Mutations of a nanobody designed against a Flavobacteriaceae glyoxylase family protein

The target was a glyoxylase family protein from Flavobacteriaceae: MIKRDTVMRVGRPTDHLEEITKMYVEGLGFEVIGGFDGHSNFSGRMVGHPKHHYHLEFTTHTNEKAGRAPSLENLLIFYVSNETEYKNAISRISNSGFKKVKSFNPYWEGGAQTFEDLDGYRVVINNGESPF

The starting nanobody, numbered sequentially rather than by an antibody scheme, was: QVQLQESGGGLVQAGESLRLSCAASGGTSNIFLMGWFRQAPGKEREFVASILSNGTAFYAMDFVKGRFTISRDNSKNTLYLQMNSLKPEDTAVYYCAALKKYGGEVVLGEDRYWGQGTQVTVSS

The predicted pose of the binder on its target:
Amino acid sequence: MIKRDTVMRVGRPTDHLEEITKMYVEGLGFEVIGGFDGHSNFSGRMVGHPKHHYHLEFTTHTNEKAGRAPSLENLLIFYVSNETEYKNAISRISNSGFKKVKSFNPYWEGGAQTFEDLDGYRVVINNGESPF
Amino acid sequence: QVQLQESGGGLVQAGESLRLSCAASGGTSNIFLMGWFRQAPGKEREFVASILSNGTAFYAMDFVKGRFTISRDNSKNTLYLQMNSLKPEDTAVYYCAALKKYGGEVVLGEDRYWGQGTQVTVSS
Repeated sequence: MIKRDTVMRVGRPTDHLEEITKMYVEGLGFEVIGGFDGHSNFSGRMVGHPKHHYHLEFTTHTNEKAGRAPSLENLLIFYVSNETEYKNAISRISNSGFKKVKSFNPYWEGGAQTFEDLDGYRVVINNGESPF
Repeated sequence: QVQLQESGGGLVQAGESLRLSCAASGGTSNIFLMGWFRQAPGKEREFVASILSNGTAFYAMDFVKGRFTISRDNSKNTLYLQMNSLKPEDTAVYYCAALKKYGGEVVLGEDRYWGQGTQVTVSS
């Protein structure tokens, strides 16, 4: 049963394992909380906060290319309602190699900014409260 | 069980440098990640920098980038933090930490090992 306290991992493939990991550590204020090398032809890095309800896992395969994001709508969305924290989040992600982009979905143009990582996956920093 | 011992802390003037060391012993095989954390008075412990066994380094917060350099000597199982251009706001207890891998897969949770900490005090 997926319960209120069930931990979520978001998996993302990459051909640029260490570089993408650095972007998310520096850009989103995560830390590396785990990883592995050469397990069944995969290597991985987990980033997030220890014992948090979610974290990201980046993986690379020795023999298969991950390529780029399959669409402009593959989003991670973070709600940062405090104005000072919002401005700090925007500044940090802007200085970590993410590119600021226009959102494909115009819904995210108001009160939010969209950023694209080196693999073409996108992060939205929203200055509002989560609606749920 | 991994044991971590920090050294190299002390009292310095603003603008000076310090090099922290952390010696790892007791079951050091399969250490995946080592890192530095710090805790200022009345604040939560915060991530400073970490380094993989392959030498890849990760740094928290842009304010430490370019002034602090993490490194490790795998032959001595020793972690270093070179801290340059120190500022009074760098005053904290600095902790060494290590994370082991399990069977080639990542296991989160209580597997992080901590040192006792070393005090760094930067006066103006």

All structures and effects on binding described here came from computation, and none was measured.

The first candidate carried leucine in place of Phe32 in CDR1 and asparagine in place of Thr56 in CDR2. Predicted binding was greatly reduced. Phe32 had rested against target Gly34, Gly35, Phe36 and Arg45, and Thr56 against target Glu18, but the candidate could not be placed reliably on the target. Losing a flat ring over the glycines may have mattered, although the two mutations were not separated. The starting design remained the parent sequence.

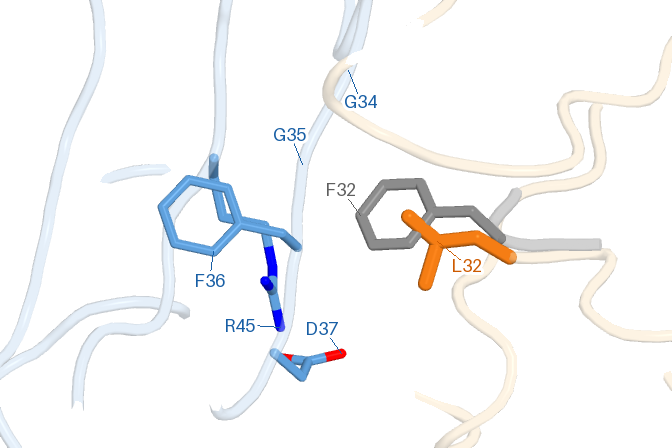
Leucine in place of Phe32, overlaid on the earlier pose near target Gly34 to Asp37 and Arg45, with the old side chain gray, the new one orange and target residues blue. In every panel, a dashed line is a polar contact in that particular model; the text goes by what most predictions agree on, which may be fewer bonds.

Alanine in place of Val107 in CDR3 left predicted binding unchanged. The valine had made no stable contact, and the alanine only grazed target Ile33, so little was gained or lost. The mutation was not retained.

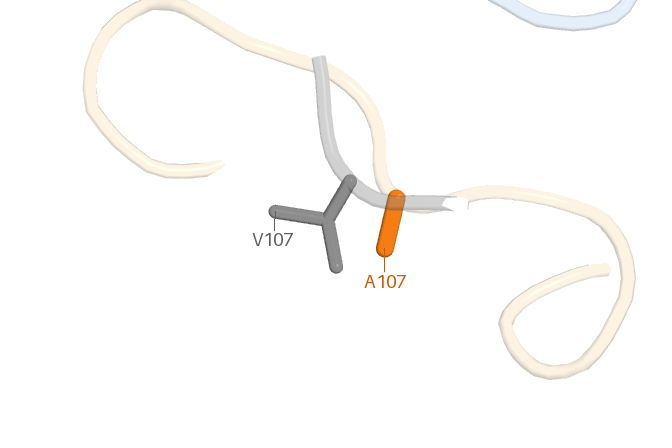
Alanine in place of Val107, with no target residue near enough to be shown.

Alanine in place of Gly109, also in CDR3, was predicted to be harmless. Whereas the glycine had only brushed target Lys51, the alanine lay against target Ile33 and Pro50 and formed a backbone-to-backbone hydrogen bond with Ile33. These added contacts brought no evident advantage, and the parent sequence was kept.

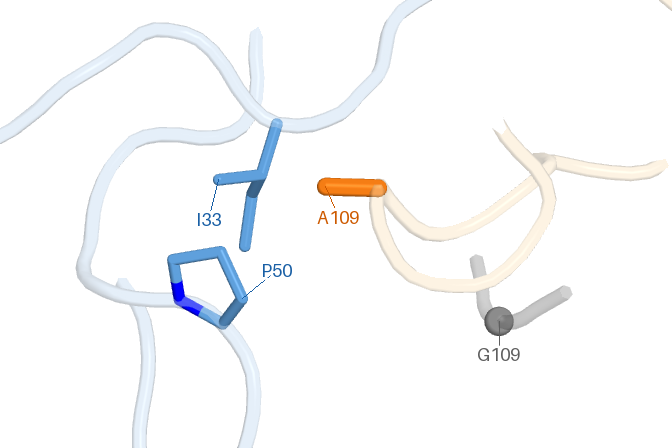
Alanine in place of Gly109 beside target Ile33 and Pro50, with the old binder overlaid on the new pose.

The next candidate combined threonine in place of Val106 with tyrosine in place of Leu108. By the model, it was about as likely to bind as the parent sequence. Position 106 lost its contact with target Gly34, and position 108 exchanged target Ile33 and His55 for Val7. This part of CDR3 appeared tolerant of change, but neither mutation was adopted.

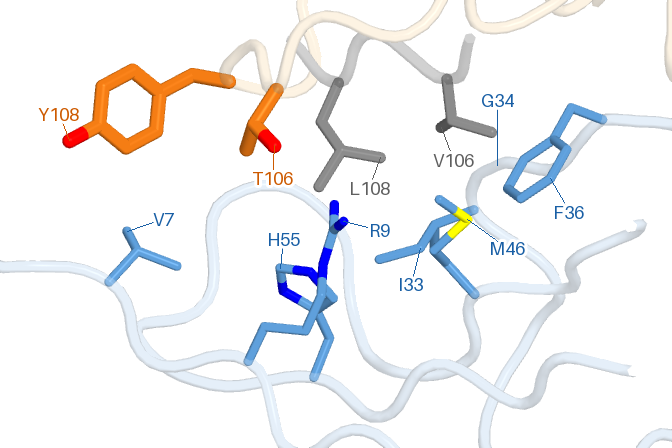
Threonine in place of Val106 and tyrosine in place of Leu108, with target residues including Val7, Ile33, Gly34 and His55.

Tryptophan in place of Phe32 improved predicted binding. The larger ring kept the contacts with target Gly34, Gly35 and Arg45, traded Phe36 for Val32, and the residue gained a hydrogen bond to target Asp37. Glycines leave the backbone accessible to a broad ring, and tryptophan has a hydrogen bond donor that phenylalanine lacks, which may explain the gain. Elsewhere, binder Met61 reached target Glu26 and Asn95, while Glu26 lost both a salt bridge with binder Lys65 and an unfavorable approach to the like-charged binder Asp62. This candidate became the parent sequence.

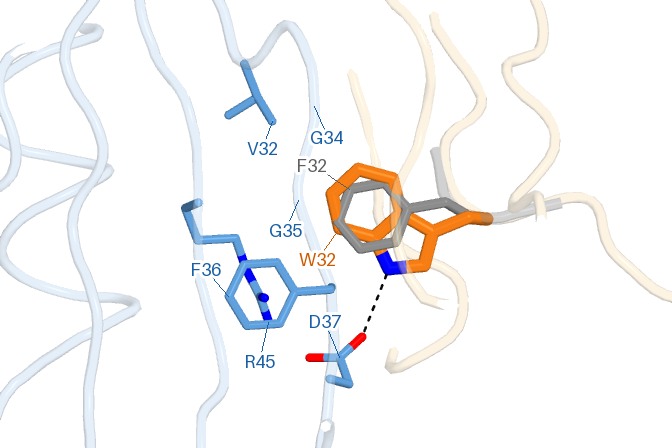
Tryptophan in place of Phe32, with target Val32, Gly34 to Asp37 and Arg45.

Alanine in place of Val107 and alanine in place of Gly109 were then introduced together, and the pair was predicted to strengthen binding. Neither position had held a stable contact in the parent sequence. Now the backbone of Ala107 was hydrogen bonded to that of target Gly35, and the backbone of Ala109 to that of target Ile33, with Ala109 also resting on Ile33 and Pro50. Binder Met61 gained a contact with target Arg92, while binder Leu52, Asp62 and Leu108 lost interactions with target Arg45, Arg92 and Ile33, respectively. The bonds suggested that CDR3 had paired with the target strand. Each mutation alone had been neutral in the starting design, so the benefit may have required both, or the presence of Trp32. Both were carried forward.

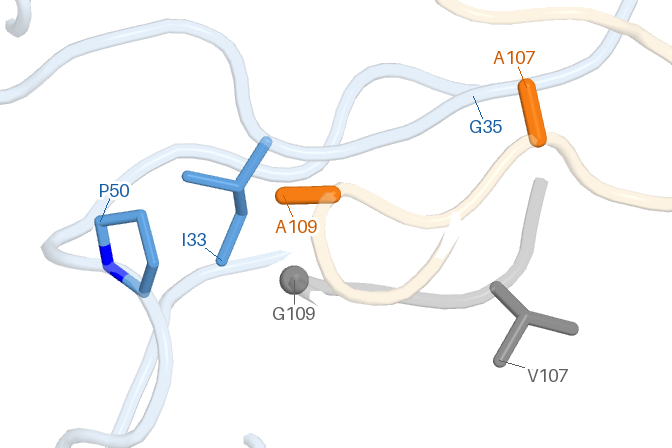
Alanines in place of Val107 and Gly109, with target Ile33, Gly35 and Pro50.

Threonine in place of Arg112 in CDR3 was predicted to be harmful. The arginine had formed a salt bridge with target Glu31, whereas the short, neutral threonine found no lasting partner. Loss of that charge pair was the likely cause, and a salt bridge from binder Asp62 to target Arg92, replacing the Met61 contact there, did not compensate. Arg112 was retained.

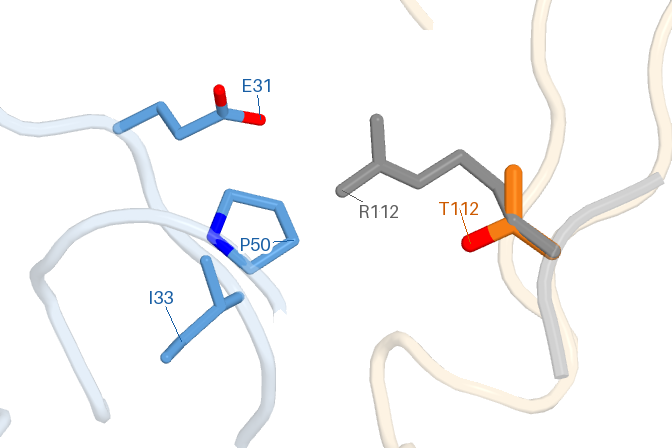
Threonine in place of Arg112, with target Glu31, Ile33 and Pro50.

With alanine in place of Lys101 in CDR3, predicted binding was unchanged. The lysine's salt bridge with target Asp37 disappeared, and the alanine made no contact in its stead. This charge pair therefore seemed more dispensable than that of Arg112. The parent sequence stayed as it was.

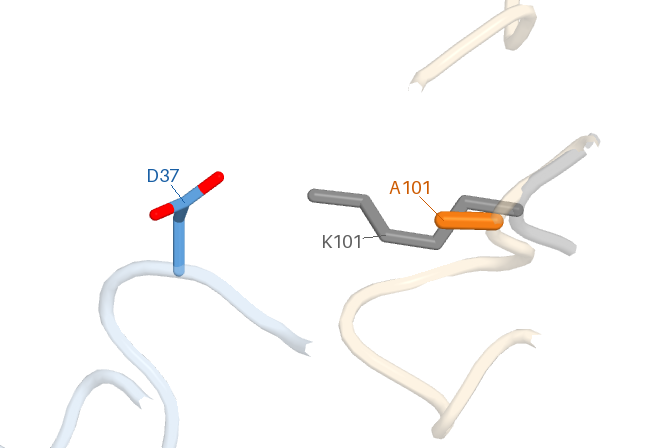
Alanine in place of Lys101, with target Asp37.

A CDR2 candidate with lysine in place of Thr56 and histidine in place of Tyr59 was far inferior by the score. Lys56 lay against target Glu18 as the threonine had, and His59, like the tyrosine, only skimmed target Val25 and Glu26. Binder Asn54 even gained a hydrogen bond to Glu18. The contacts did not explain the loss, and both mutations were discarded.

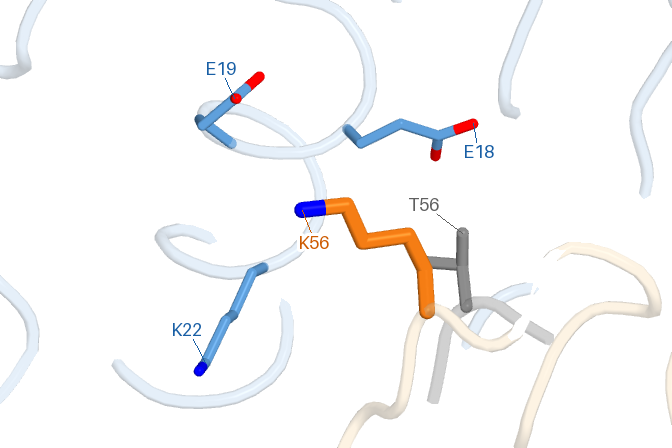
Lysine in place of Thr56, with target Glu18, Glu19 and Lys22.

Phenylalanine in place of Leu52, together with arginine in place of Tyr59, was predicted to weaken binding greatly. Leu52 had been at the margin of target Glu18 and Arg45, and the phenylalanine settled against target Val32 and Arg45. Position 59 kept its faint contact with target Val25 and Glu26, while binder Met61 left target Arg92. Closer packing at position 52 was thus not enough, but the loss could not be assigned to either mutation. Neither was kept.

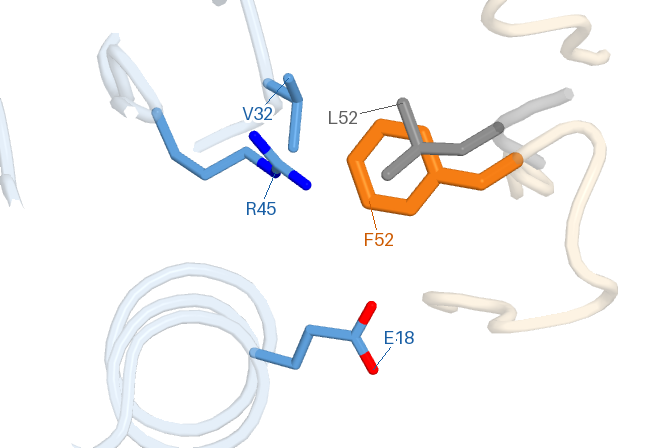
Phenylalanine in place of Leu52, with target Glu18, Val32 and Arg45.

Methionine in place of Leu52 and asparagine in place of Thr56 gave a candidate much less likely to bind, by the model. The methionine met target Glu18 and Arg45 as lightly as the leucine had, and Asn56 replaced the threonine's packing against Glu18 with a hydrogen bond. That bond may have been a poor exchange on a surface where water competes, although the effect of each mutation was not isolated. The candidate was dropped.

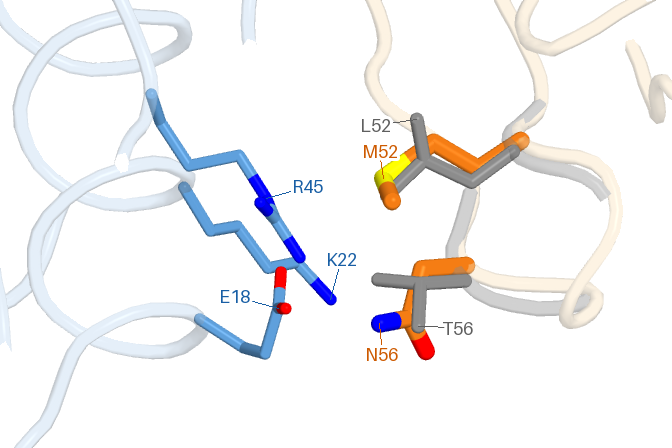
Methionine in place of Leu52 and asparagine in place of Thr56, with target Glu18, Lys22 and Arg45.

Leucine in place of Phe58 in CDR2 reduced predicted binding. The ring had spanned Thr21, Lys22 and Val25 on a target helix and Val32 on a target strand. Leucine reached only Lys22 and Val32, and probably filled this site less completely, even though binder Leu52 regained contact with target Arg45. Phe58 was retained.

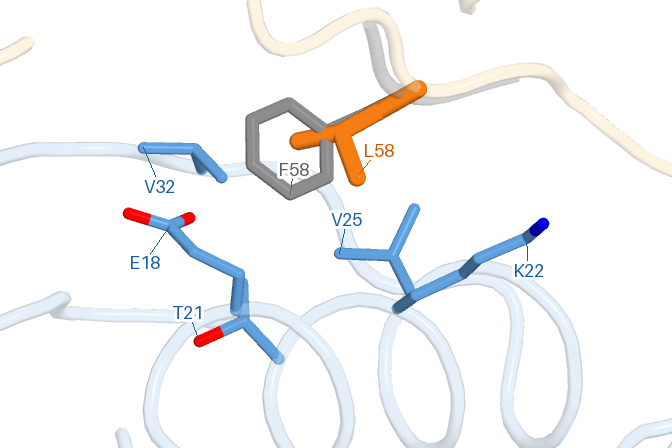
Leucine in place of Phe58, with target Glu18, Thr21, Lys22, Val25 and Val32.

Tryptophan in place of Ser53 in CDR2, combined with glycine in place of Tyr102 in CDR3, was predicted to be helpful. The serine had lacked a stable contact, whereas Trp53 lay against target Asp37 and hydrogen bonded to it. Position 102 had no steady partner before or after. Binder Leu52 also met target Arg45, and binder Asp62 gained packing and a salt bridge with target Arg92. Trp53 offered the more visible explanation, but an effect of Gly102 on loop shape could not be excluded. Both entered the parent sequence.

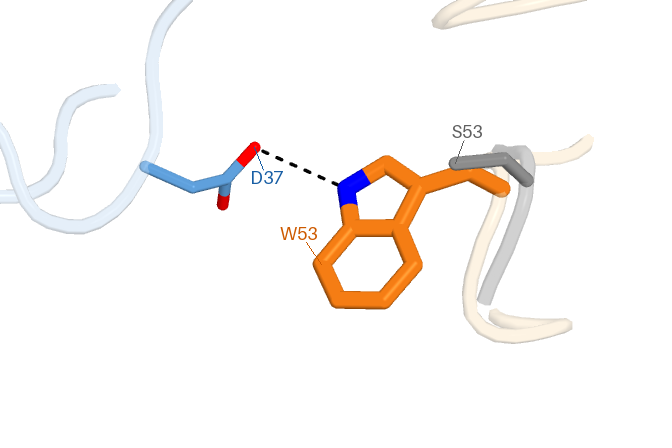
Tryptophan in place of Ser53, with target Asp37.

Serine in place of Trp53 and valine in place of Ala107 restored two starting residues, and predicted binding was sharply reduced. Position 53 lost its interactions with target Asp37, and binder Asp62 no longer packed against target Arg92. Val107 kept the backbone hydrogen bond with target Gly35, so that bond did not require alanine. The contacts pointed toward the loss of Trp53, although the bulkier valine may also have contributed. Neither reversion was adopted.

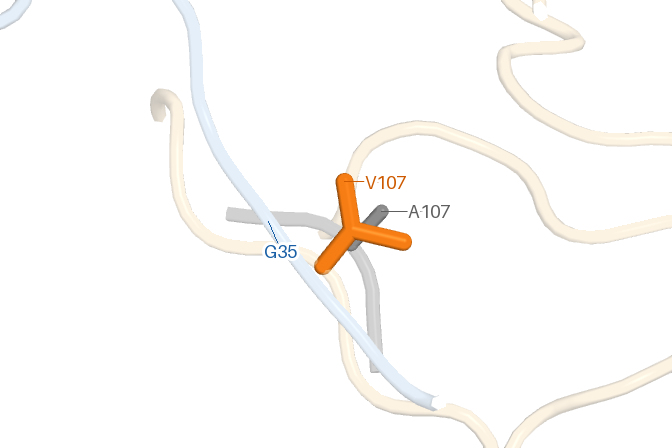
Valine in place of Ala107, with target Gly35.

Lysine in place of Thr56, this time alone, was inferior to the parent sequence by the score. Both residues lay against target Glu18, and no salt bridge appeared despite the lysine's opposite charge. The contacts gave no clear cause, though a preference for a compact side chain would fit all the candidates altered here. Thr56 was kept.

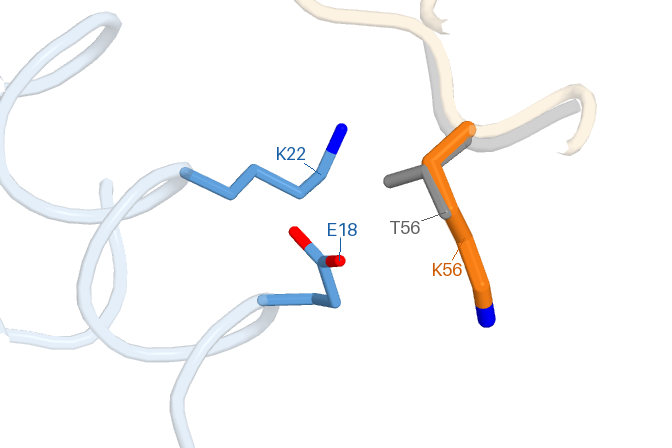
Lysine in place of Thr56, with target Glu18 and Lys22.

The best design carried Trp32, Trp53, Gly102, Ala107 and Ala109. Its predicted binding was greatly improved over the start, and its interface was modelled with confidence. Its sequence was: QVQLQESGGGLVQAGESLRLSCAASGGTSNIWLMGWFRQAPGKEREFVASILWNGTAFYAMDFVKGRFTISRDNSKNTLYLQMNSLKPEDTAVYYCAALKKGGGEVALAEDRYWGQGTQVTVSS

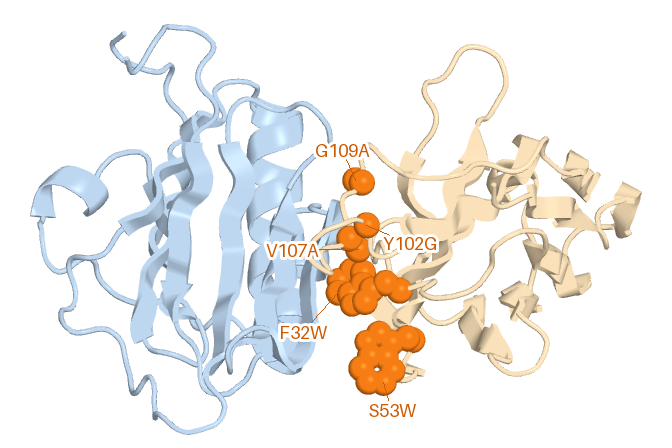
The final complex, with the target pale blue, the binder pale orange and side chains that differ from the start as orange spheres.

Overall, the predictions favored a binder that covered the target strand from Glu31 to Asp37 and the neighboring helix. Large aromatic residues suited this surface: Trp32 over target Gly34 and Gly35, Phe58 between helix and strand, and probably Trp53 at target Asp37. In CDR3, they favored small residues together at 107 and 109, where the backbone paired with the strand, and a long, positive side chain at 112 opposite target Glu31. Binder Leu33, Phe37, Phe47, Leu52 and Met61 supplied further packing, and Asp62 paired with target Arg92. The predictions argued against shrinking Phe58, removing the charge of Arg112 or placing lysine at 56, and against the paired mutations involving leucine at 32, asparagine at 56 or replacements of Leu52 and Tyr59. An added contact or hydrogen bond was not by itself a reliable sign of improved predicted binding.